# A two-helix minibinder for a Methylobacterium protein

The surface covered by this binder is made largely of loops, rich in proline and interspersed with charged side chains. It belongs to a putative restriction endonuclease domain-containing protein from Methylobacterium. The binder, 64 residues long, meets it with two helices and their connecting loop.

Target sequence: MRAAETRDPPMSLDGFLAFLAERPAGERWDLADGVPLMNAQPTRRHDWIQTNILESLRQHRRRHGSPWRPSGPSQVPVPGGARTVAPDILAAPDDGRHDLCVTPAPLVVFEVLSPSDTPRRQTSTLAASAAVTSIRCVVLVRQDRRAVTVHRRSPAGGLSPAACTESVDLPEIGVTLTLAAIYDDIPLP

Starting binder: MSKKMTEKEIEERIDKILKATKRIWKANRKEGYNLDYLSTEEDFQAFAEIDRKDLKEVFEEMNK

Backbone model:
Amino acid sequence: MRAAETRDPPMSLDGFLAFLAERPAGERWDLADGVPLMNAQPTRRHDWIQTNILESLRQHRRRHGSPWRPSGPSQVPVPGGARTVAPDILAAPDDGRHDLCVTPAPLVVFEVLSPSDTPRRQTSTLAASAAVTSIRCVVLVRQDRRAVTVHRRSPAGGLSPAACTESVDLPEIGVTLTLAAIYDDIPLP
Amino acid sequence: MSKKMTEKEIEERIDKILKATKRIWKANRKEGYNLDYLSTEEDFQAFAEIDRKDLKEVFEEMNK
């Protein structure tokens, strides 16, 4: 991850959104402690897995008339103004409004882990996601092997991990995804 | 976000988001998808109150 050449002082959320509007298409950024941070370009495998997940969610919505909408990457503001997370896939309430450049209250988010993700970065992203209370579930999907971990909201308010073996159960949106579907036609190392 | 939102517009957006969230919660319960932390109407409303506060902070920050 590479920090943008930004000016002092730390960037507000509004300033960050204006900054994003000026970026070339395809650049992925998030805001950390008022500093825009550019994410590494995703691998082809990352994009293939992301496509599988998004396709599965769209098919489920179409089949069931689900009252949530899946999407690709979007900025999720963290309360407090100095942080965003930018999950790879989101499922969010369909409130009939399409004019925002952020997804303020997603229910389930997915992260396809990059080769550069360190345990420290993953912990920081999970903590930021936990601070967005609408997020009931963060699904971490590995691209280096067939492995998925769900971090689920508990009654105490935090997120707790559980590894998945054959399926990812997402009662928060009424969906079950199989690992077979997530990794369909994916060449793994 | 191109223009500042009024307080009324912020509340209307939050209301629509939370109404849509409640529709998902109701649909899931009807289909038998029950979550321990959101099992009752009271549980949902407590979560919605937290979400409303957070969403108001977010939208106000976007107005700066």
């Amino acid at each position: 991850m590479r920090a943008a050449e930004t000016r002092d002082p730390p960037m507000s959320l509004d300033g960050f959104l204006a900054f994003l509007a000026e970026r070339p298409a395809g650049e992925r950024w998030d805001l950390a402690d008022g500093v825009p941070l550019m994410n590494a370009q995703p691998t082809r495998r990352h994009d293939w897995i992301q496509t599988n997940i998004l396709e599965s969610l769209r098919q489920h919505r179409r089949r069931h008339g689900s009252p949530w909408r899946p999407s690709g990457p979007s900025q999720v503001p963290v309360p407090g103004g100095a942080r965003t997370v930018a999950p790879d896939i989101l499922a969010a309430p369909d409130d009939g409004r399409h004019d925002l450049c952020v997804t303020p209250a997603p229910l389930v988010v997915f992260e396809v882990l990059s080769p550069s993700d360190t345990p420290r970065r993953q912990t920081s992203t999970l903590a930021a996601s936990a601070a967005v209370t609408s997020i009931r579930c963060v699904v971490l999907v590995r691209q280096d092997r067939r492995a998925v971990t769900v971090h689920r909201r508990s009654p105490a308010g935090g997120l707790s991990p559980a590894a998945c073996t054959e399926s990812v159960d997402l009662p928060e949106i009424g969906v079950t995804l199989t690992l077979a579907a997530i990794y369909d036609d994916i060449p793994l190392p | 976000m191109s223009k500042k939102m009024t307080e009324k517009e912020i509340e209307e957006r939050i209301d629509k988001i939370l109404k849509a969230t409640k529709r998902i919660w109701k649909a899931n319960r009807k289909e038998g998808y029950n979550l321990d932390y959101l099992s009752t109407e009271e549980d949902f409303q407590a979560f919605a109150e937290i979400d409303r506060k957070d969403l108001k902070e977010v939208f106000e920050e976007m107005n700066k």

All structures and binding effects described here are computed, and none has been measured. Each step mutates the reference, meaning the best design so far, and is compared with it.

## Step 1: E57W/M62N

E57W/M62N is expected to reduce affinity sharply. In the reference's second helix, E57 hydrogen-bonds to the backbone of target G80, and M62 rests against target L13, L17 and V102. Tryptophan cannot accept that bond, and asparagine is short and polar for a hydrophobic patch. Either could explain why the variant finds no reliable pose.

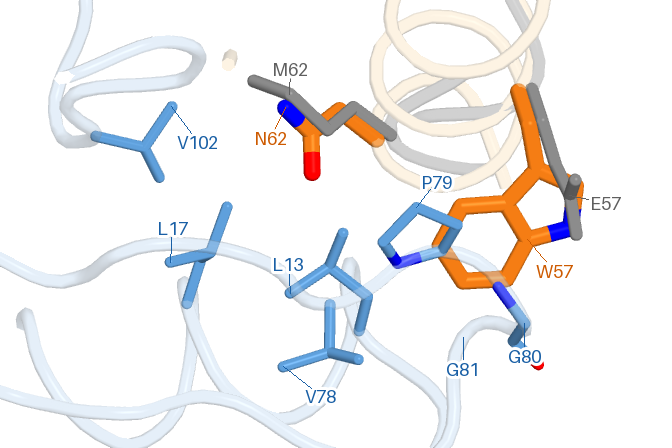
E57W/M62N overlaid on the earlier pose near target L13, L17, P79, G80 and V102, with old side chains gray, new ones orange and target residues blue. Each close-up shows one of several predicted models, with close polar atoms joined by dashes; the discussion ignores those that don't recur across predictions.

## Step 2: D51L/L55W

For D51L/L55W, the predicted effect is strongly negative, and no dependable complex emerges. Binder D51, in helix 2, hydrogen-bonds to target T133 and forms a salt bridge with target R136; leucine can do neither. One turn along, tryptophan may be too bulky to replace L55 against target P104 and A105.

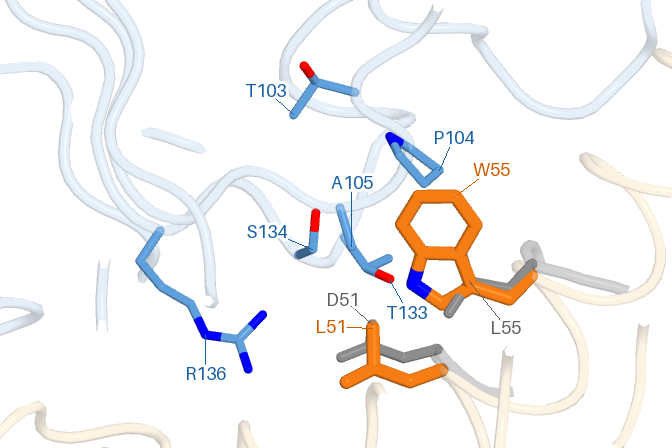
D51L/L55W overlaid on the earlier pose, with target P104, A105, T133 and R136.

## Step 3: R23P/L35A

R23P/L35A has a large negative predicted effect, leaving the binding mode uncertain. Binder R23 only grazes the target, but proline probably disrupts helix 1. In the binder's loop, alanine removes most of the side chain with which L35 covers target P171 and E172.

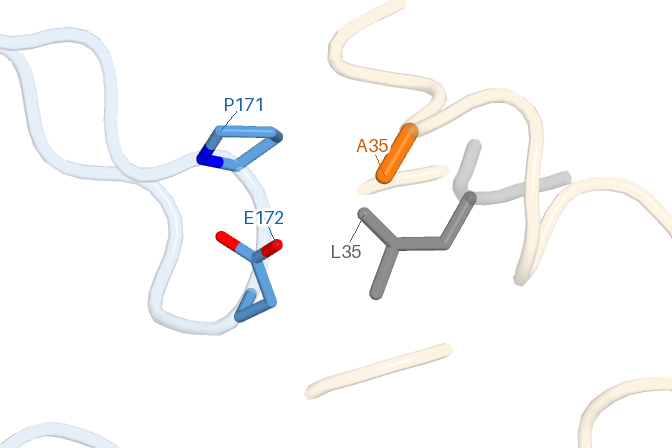
L35A beside target P171 and E172.

## Step 4: I17L/F47M

I17L/F47M is expected to enhance affinity, and the variant becomes the reference. In helix 1, L17 keeps the isoleucine's contact with target D95 and also reaches A105, perhaps because leucine branches farther from the backbone. In helix 2, M47 still touches target R136 but gives up R153.

Elsewhere, binder D54 gains a hydrogen bond to the backbone of target T133, while binder R13 loses its salt bridge to target D99. Neither mutation can be credited separately.

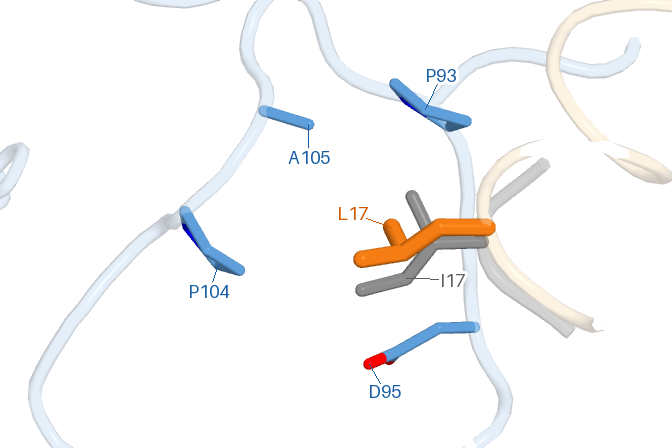
I17L among target P93, D95, P104 and A105.

## Step 5: Y33R/L55K

With Y33R/L55K, predicted affinity falls steeply. In the reference, loop residue Y33 lies against target P171 and G174, and L55 against target P104 and A105. Both mutations put a charge on a mainly nonpolar surface, a plausible reason why the variant cannot be placed with confidence.

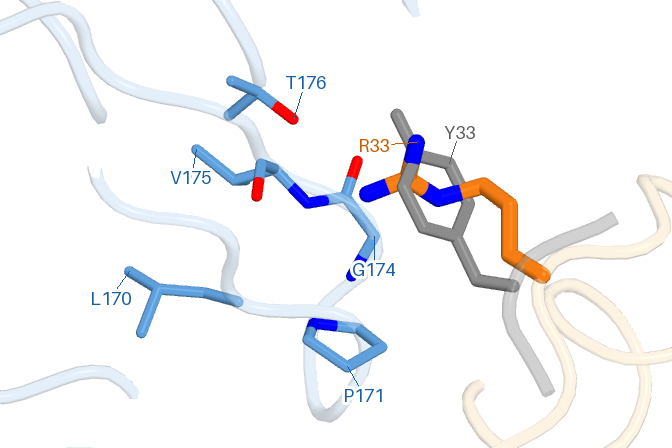
Y33R overlaid on the earlier pose, near target P171 and G174.

## Step 6: L17R/F59M

The predicted effect of L17R/F59M is strongly negative, with no trustworthy pose. Arginine might seem a good partner for target D95, but it must also fit where binder L17 meets target A105. In helix 2, methionine removes the ring that F59 lays against target P104. Crowding or lost packing could be responsible.

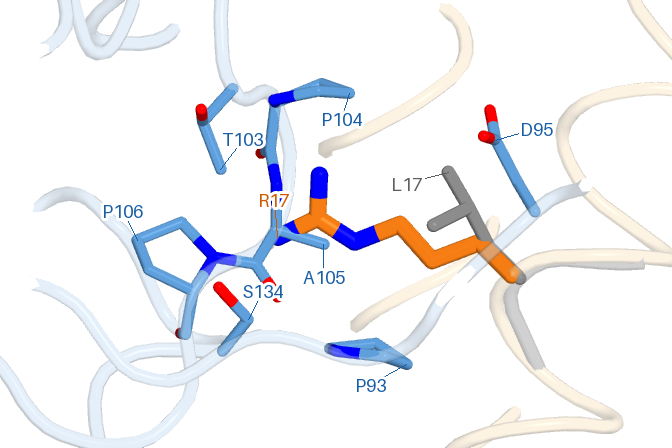
L17R overlaid on the earlier pose, among target P93, D95, P104 and A105.

## Step 7: R13Y/N28L

R13Y/N28L, both in helix 1, is expected to reduce affinity. Y13 removes a like-charge encounter with target R97, hydrogen-bonds to target D95 and packs more widely. L28, however, only touches target E172 and I173, whereas the asparagine bonds to the backbone of P171, E172 and G174. Binder D51 also loses its salt bridge to target R136. These polar losses appear to outweigh the added packing.

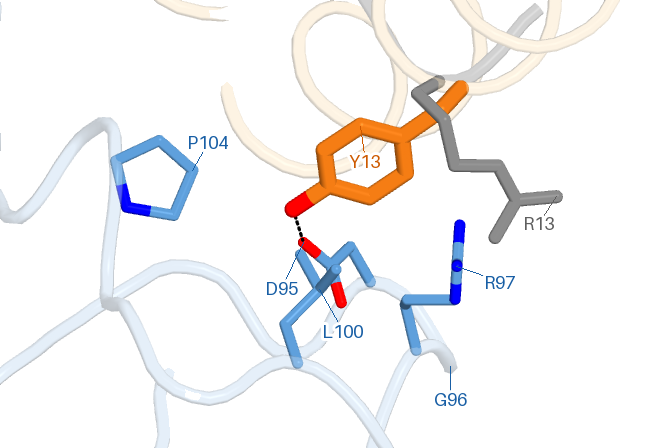
R13Y beside target D95, R97, L100 and P104.

## Step 8: R23F/I24H

R23F/I24H is expected to reduce affinity greatly, and its placement is unresolved. Binder R23 is peripheral, but I24 sits in a hydrophobic cluster of target P67, W68, P93 and L107. A polar histidine there is the likelier cause, although the mutations are not tested separately.

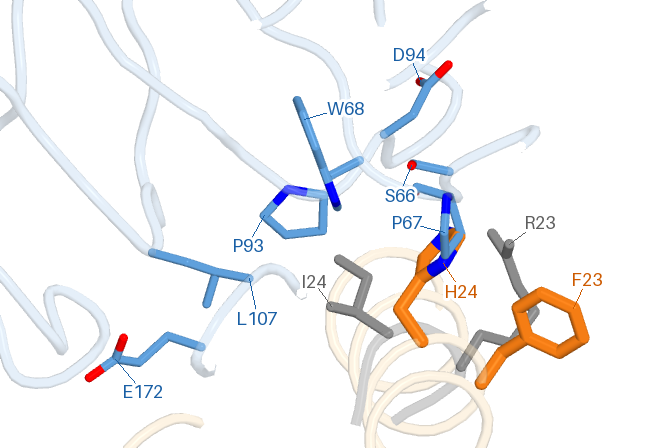
R23F/I24H overlaid on the earlier pose, with target P67, W68, P93, D94 and L107.

## Step 9: T21F/D54E

For T21F/D54E, the predicted effect is negative and large, and no convincing complex forms. Binder T21 lightly touches target P93, L107 and R136, where phenylalanine may not fit. Binder D54 bonds to both the side chain and backbone of target T133. Glutamate keeps the charge, but its extra carbon could spoil that geometry.

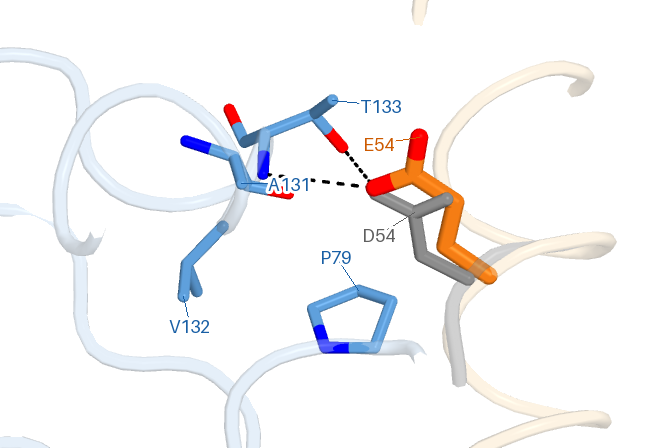
D54E near target P79, A131, V132 and T133.

## Step 10: Y37W/E57D

Y37W/E57D has a positive predicted effect, and both mutations are carried forward. In the binder's loop, W37 gives up the tyrosine's hydrogen bond to the backbone of target R153 and lays its broader ring against S154 and P155. D57 preserves the glutamate's contacts with target P79 and G80, and binder E61 now touches G80. Better packing is a possible explanation, though the contacts change little.

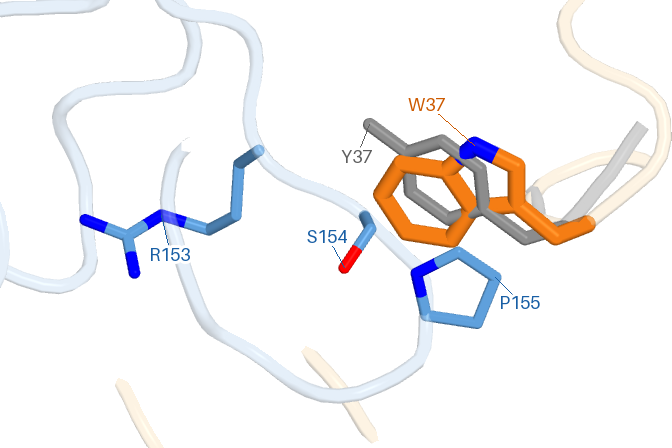
Y37W beside target R153, S154 and P155.

## Step 11: K16E/E31R

K16E/E31R is expected to enhance affinity, making this variant the reference. Both charge reversals replace residues that scarcely reach the target. E16, in helix 1, forms a salt bridge with target R97. R31, just beyond that helix, lies against target H64 and hydrogen-bonds to the backbone of G174. Binder R23 also gains a bond to the backbone of target D94. Both mutations plausibly help by engaging the rim of the site.

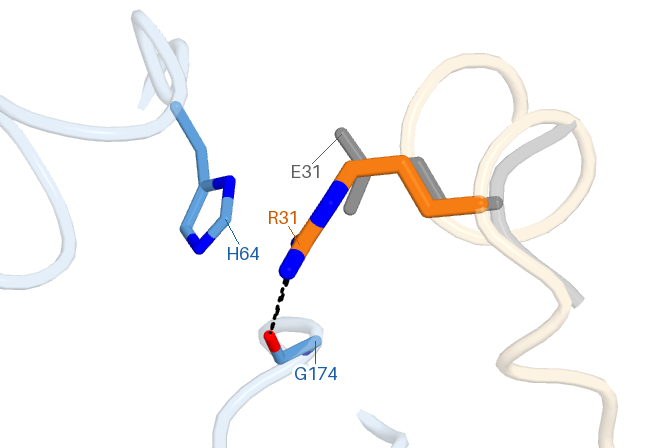
E31R with target H64 and G174.

## Step 12: M47W/D51N

A large reduction in affinity is expected from M47W/D51N. W47 adds contacts with target T133 and S134. N51 still bonds to the backbone of target S134, but loses the aspartate's hydrogen bond to T133 and salt bridge to R136. As in step 2, removing this charge accompanies a steep predicted decline.

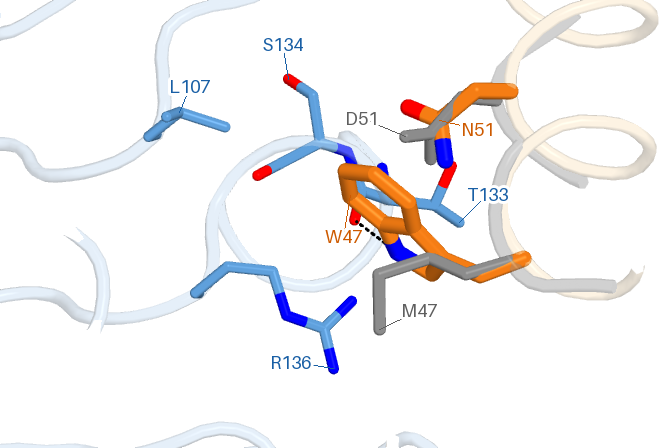
M47W/D51N among target L107, T133, S134 and R136.

## Step 13: M47W/V58I

M47W/V58I leaves predicted affinity about the same, so the reference stands. W47 touches target R153 as well as R136, and I58 covers target P77 and P79 just as valine does. Since tryptophan is tolerated here, D51N is the probable source of the loss in step 12.

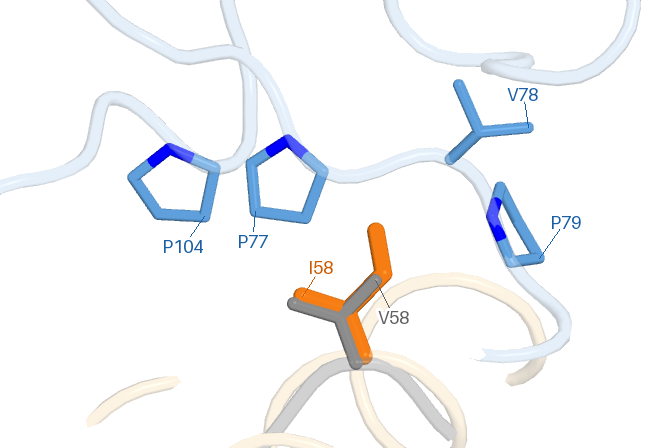
V58I near target P77, P79 and P104.

## Step 14: D57E/V58I

The predicted effect of D57E/V58I is neutral, and neither mutation is kept. Both residues retain their predecessors' contacts with target P77, P79 and G80. Restoring glutamate at no evident cost suggests that Y37W supplies the gain in step 10.

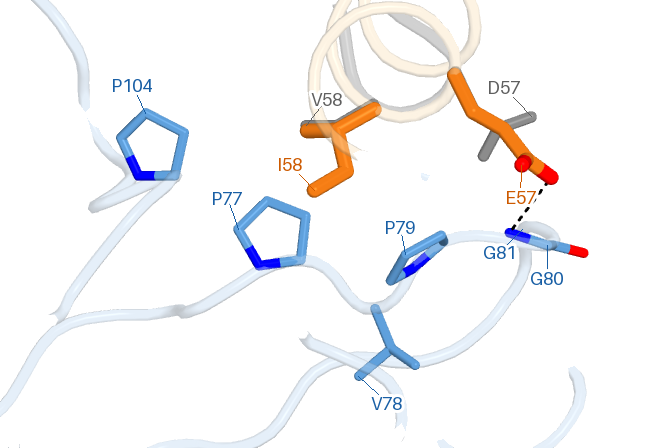
D57E/V58I beside target P77, P79 and G80.

## Step 15: D54H/L55A

D54H/L55A is expected to reduce affinity severely and yields no credible pose. Histidine is unlikely to reproduce the hydrogen bonds from binder D54 to target T133, and alanine is probably too small to cover target P104 and A105 as L55 does.

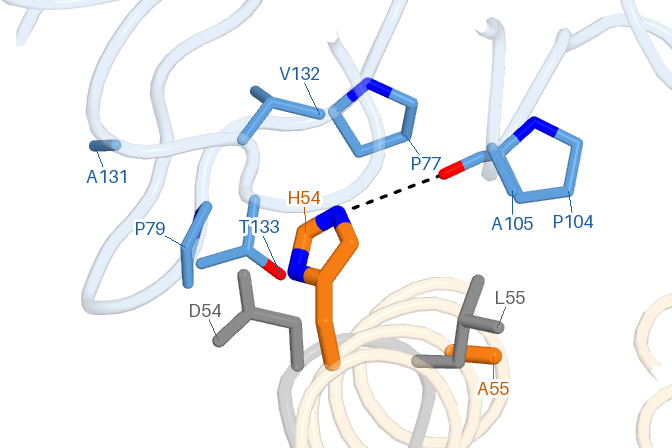
D54H/L55A near target P79, P104, A105 and T133.

## What the target asks of a binder

The best design is that of step 11, carrying K16E/I17L/E31R/Y37W/F47M/E57D. It has a confidently modelled interface and far better predicted binding than the start.

Final binder: MSKKMTEKEIEERIDELLKATKRIWKANRKRGYNLDWLSTEEDFQAMAEIDRKDLKDVFEEMNK

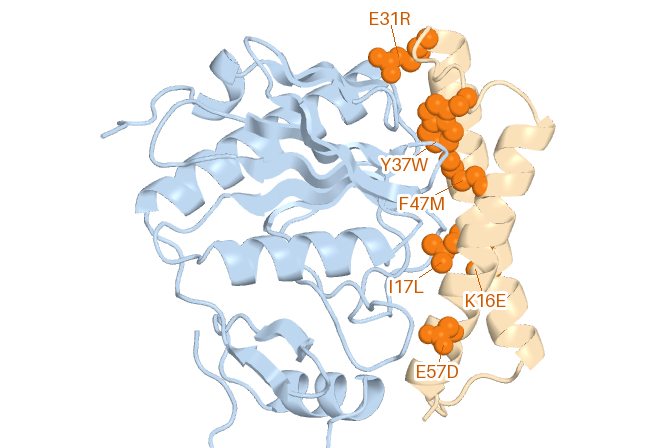
The final complex, with the target pale blue, the binder pale orange and the mutated side chains as orange spheres.

The predictions favor short polar side chains at three binder positions: D51 for target R136 and T133, D54 for target T133, and N28 for the backbone around target E172. They favor hydrophobic packing from binder L17, I24, Y33, L35, W37, L55, F59 and M62, much of it against prolines. At the rim, an acid at binder position 16 complements target R97, and arginine at 31 reaches target G174.

Binder position 47 accepts methionine or tryptophan, 57 either acid, and 58 valine or isoleucine. Because mutations come in pairs, individual roles remain inferences, but the predictions argue against neutralizing D51, reshaping D54, putting proline in helix 1, and making the hydrophobic contacts polar or much smaller.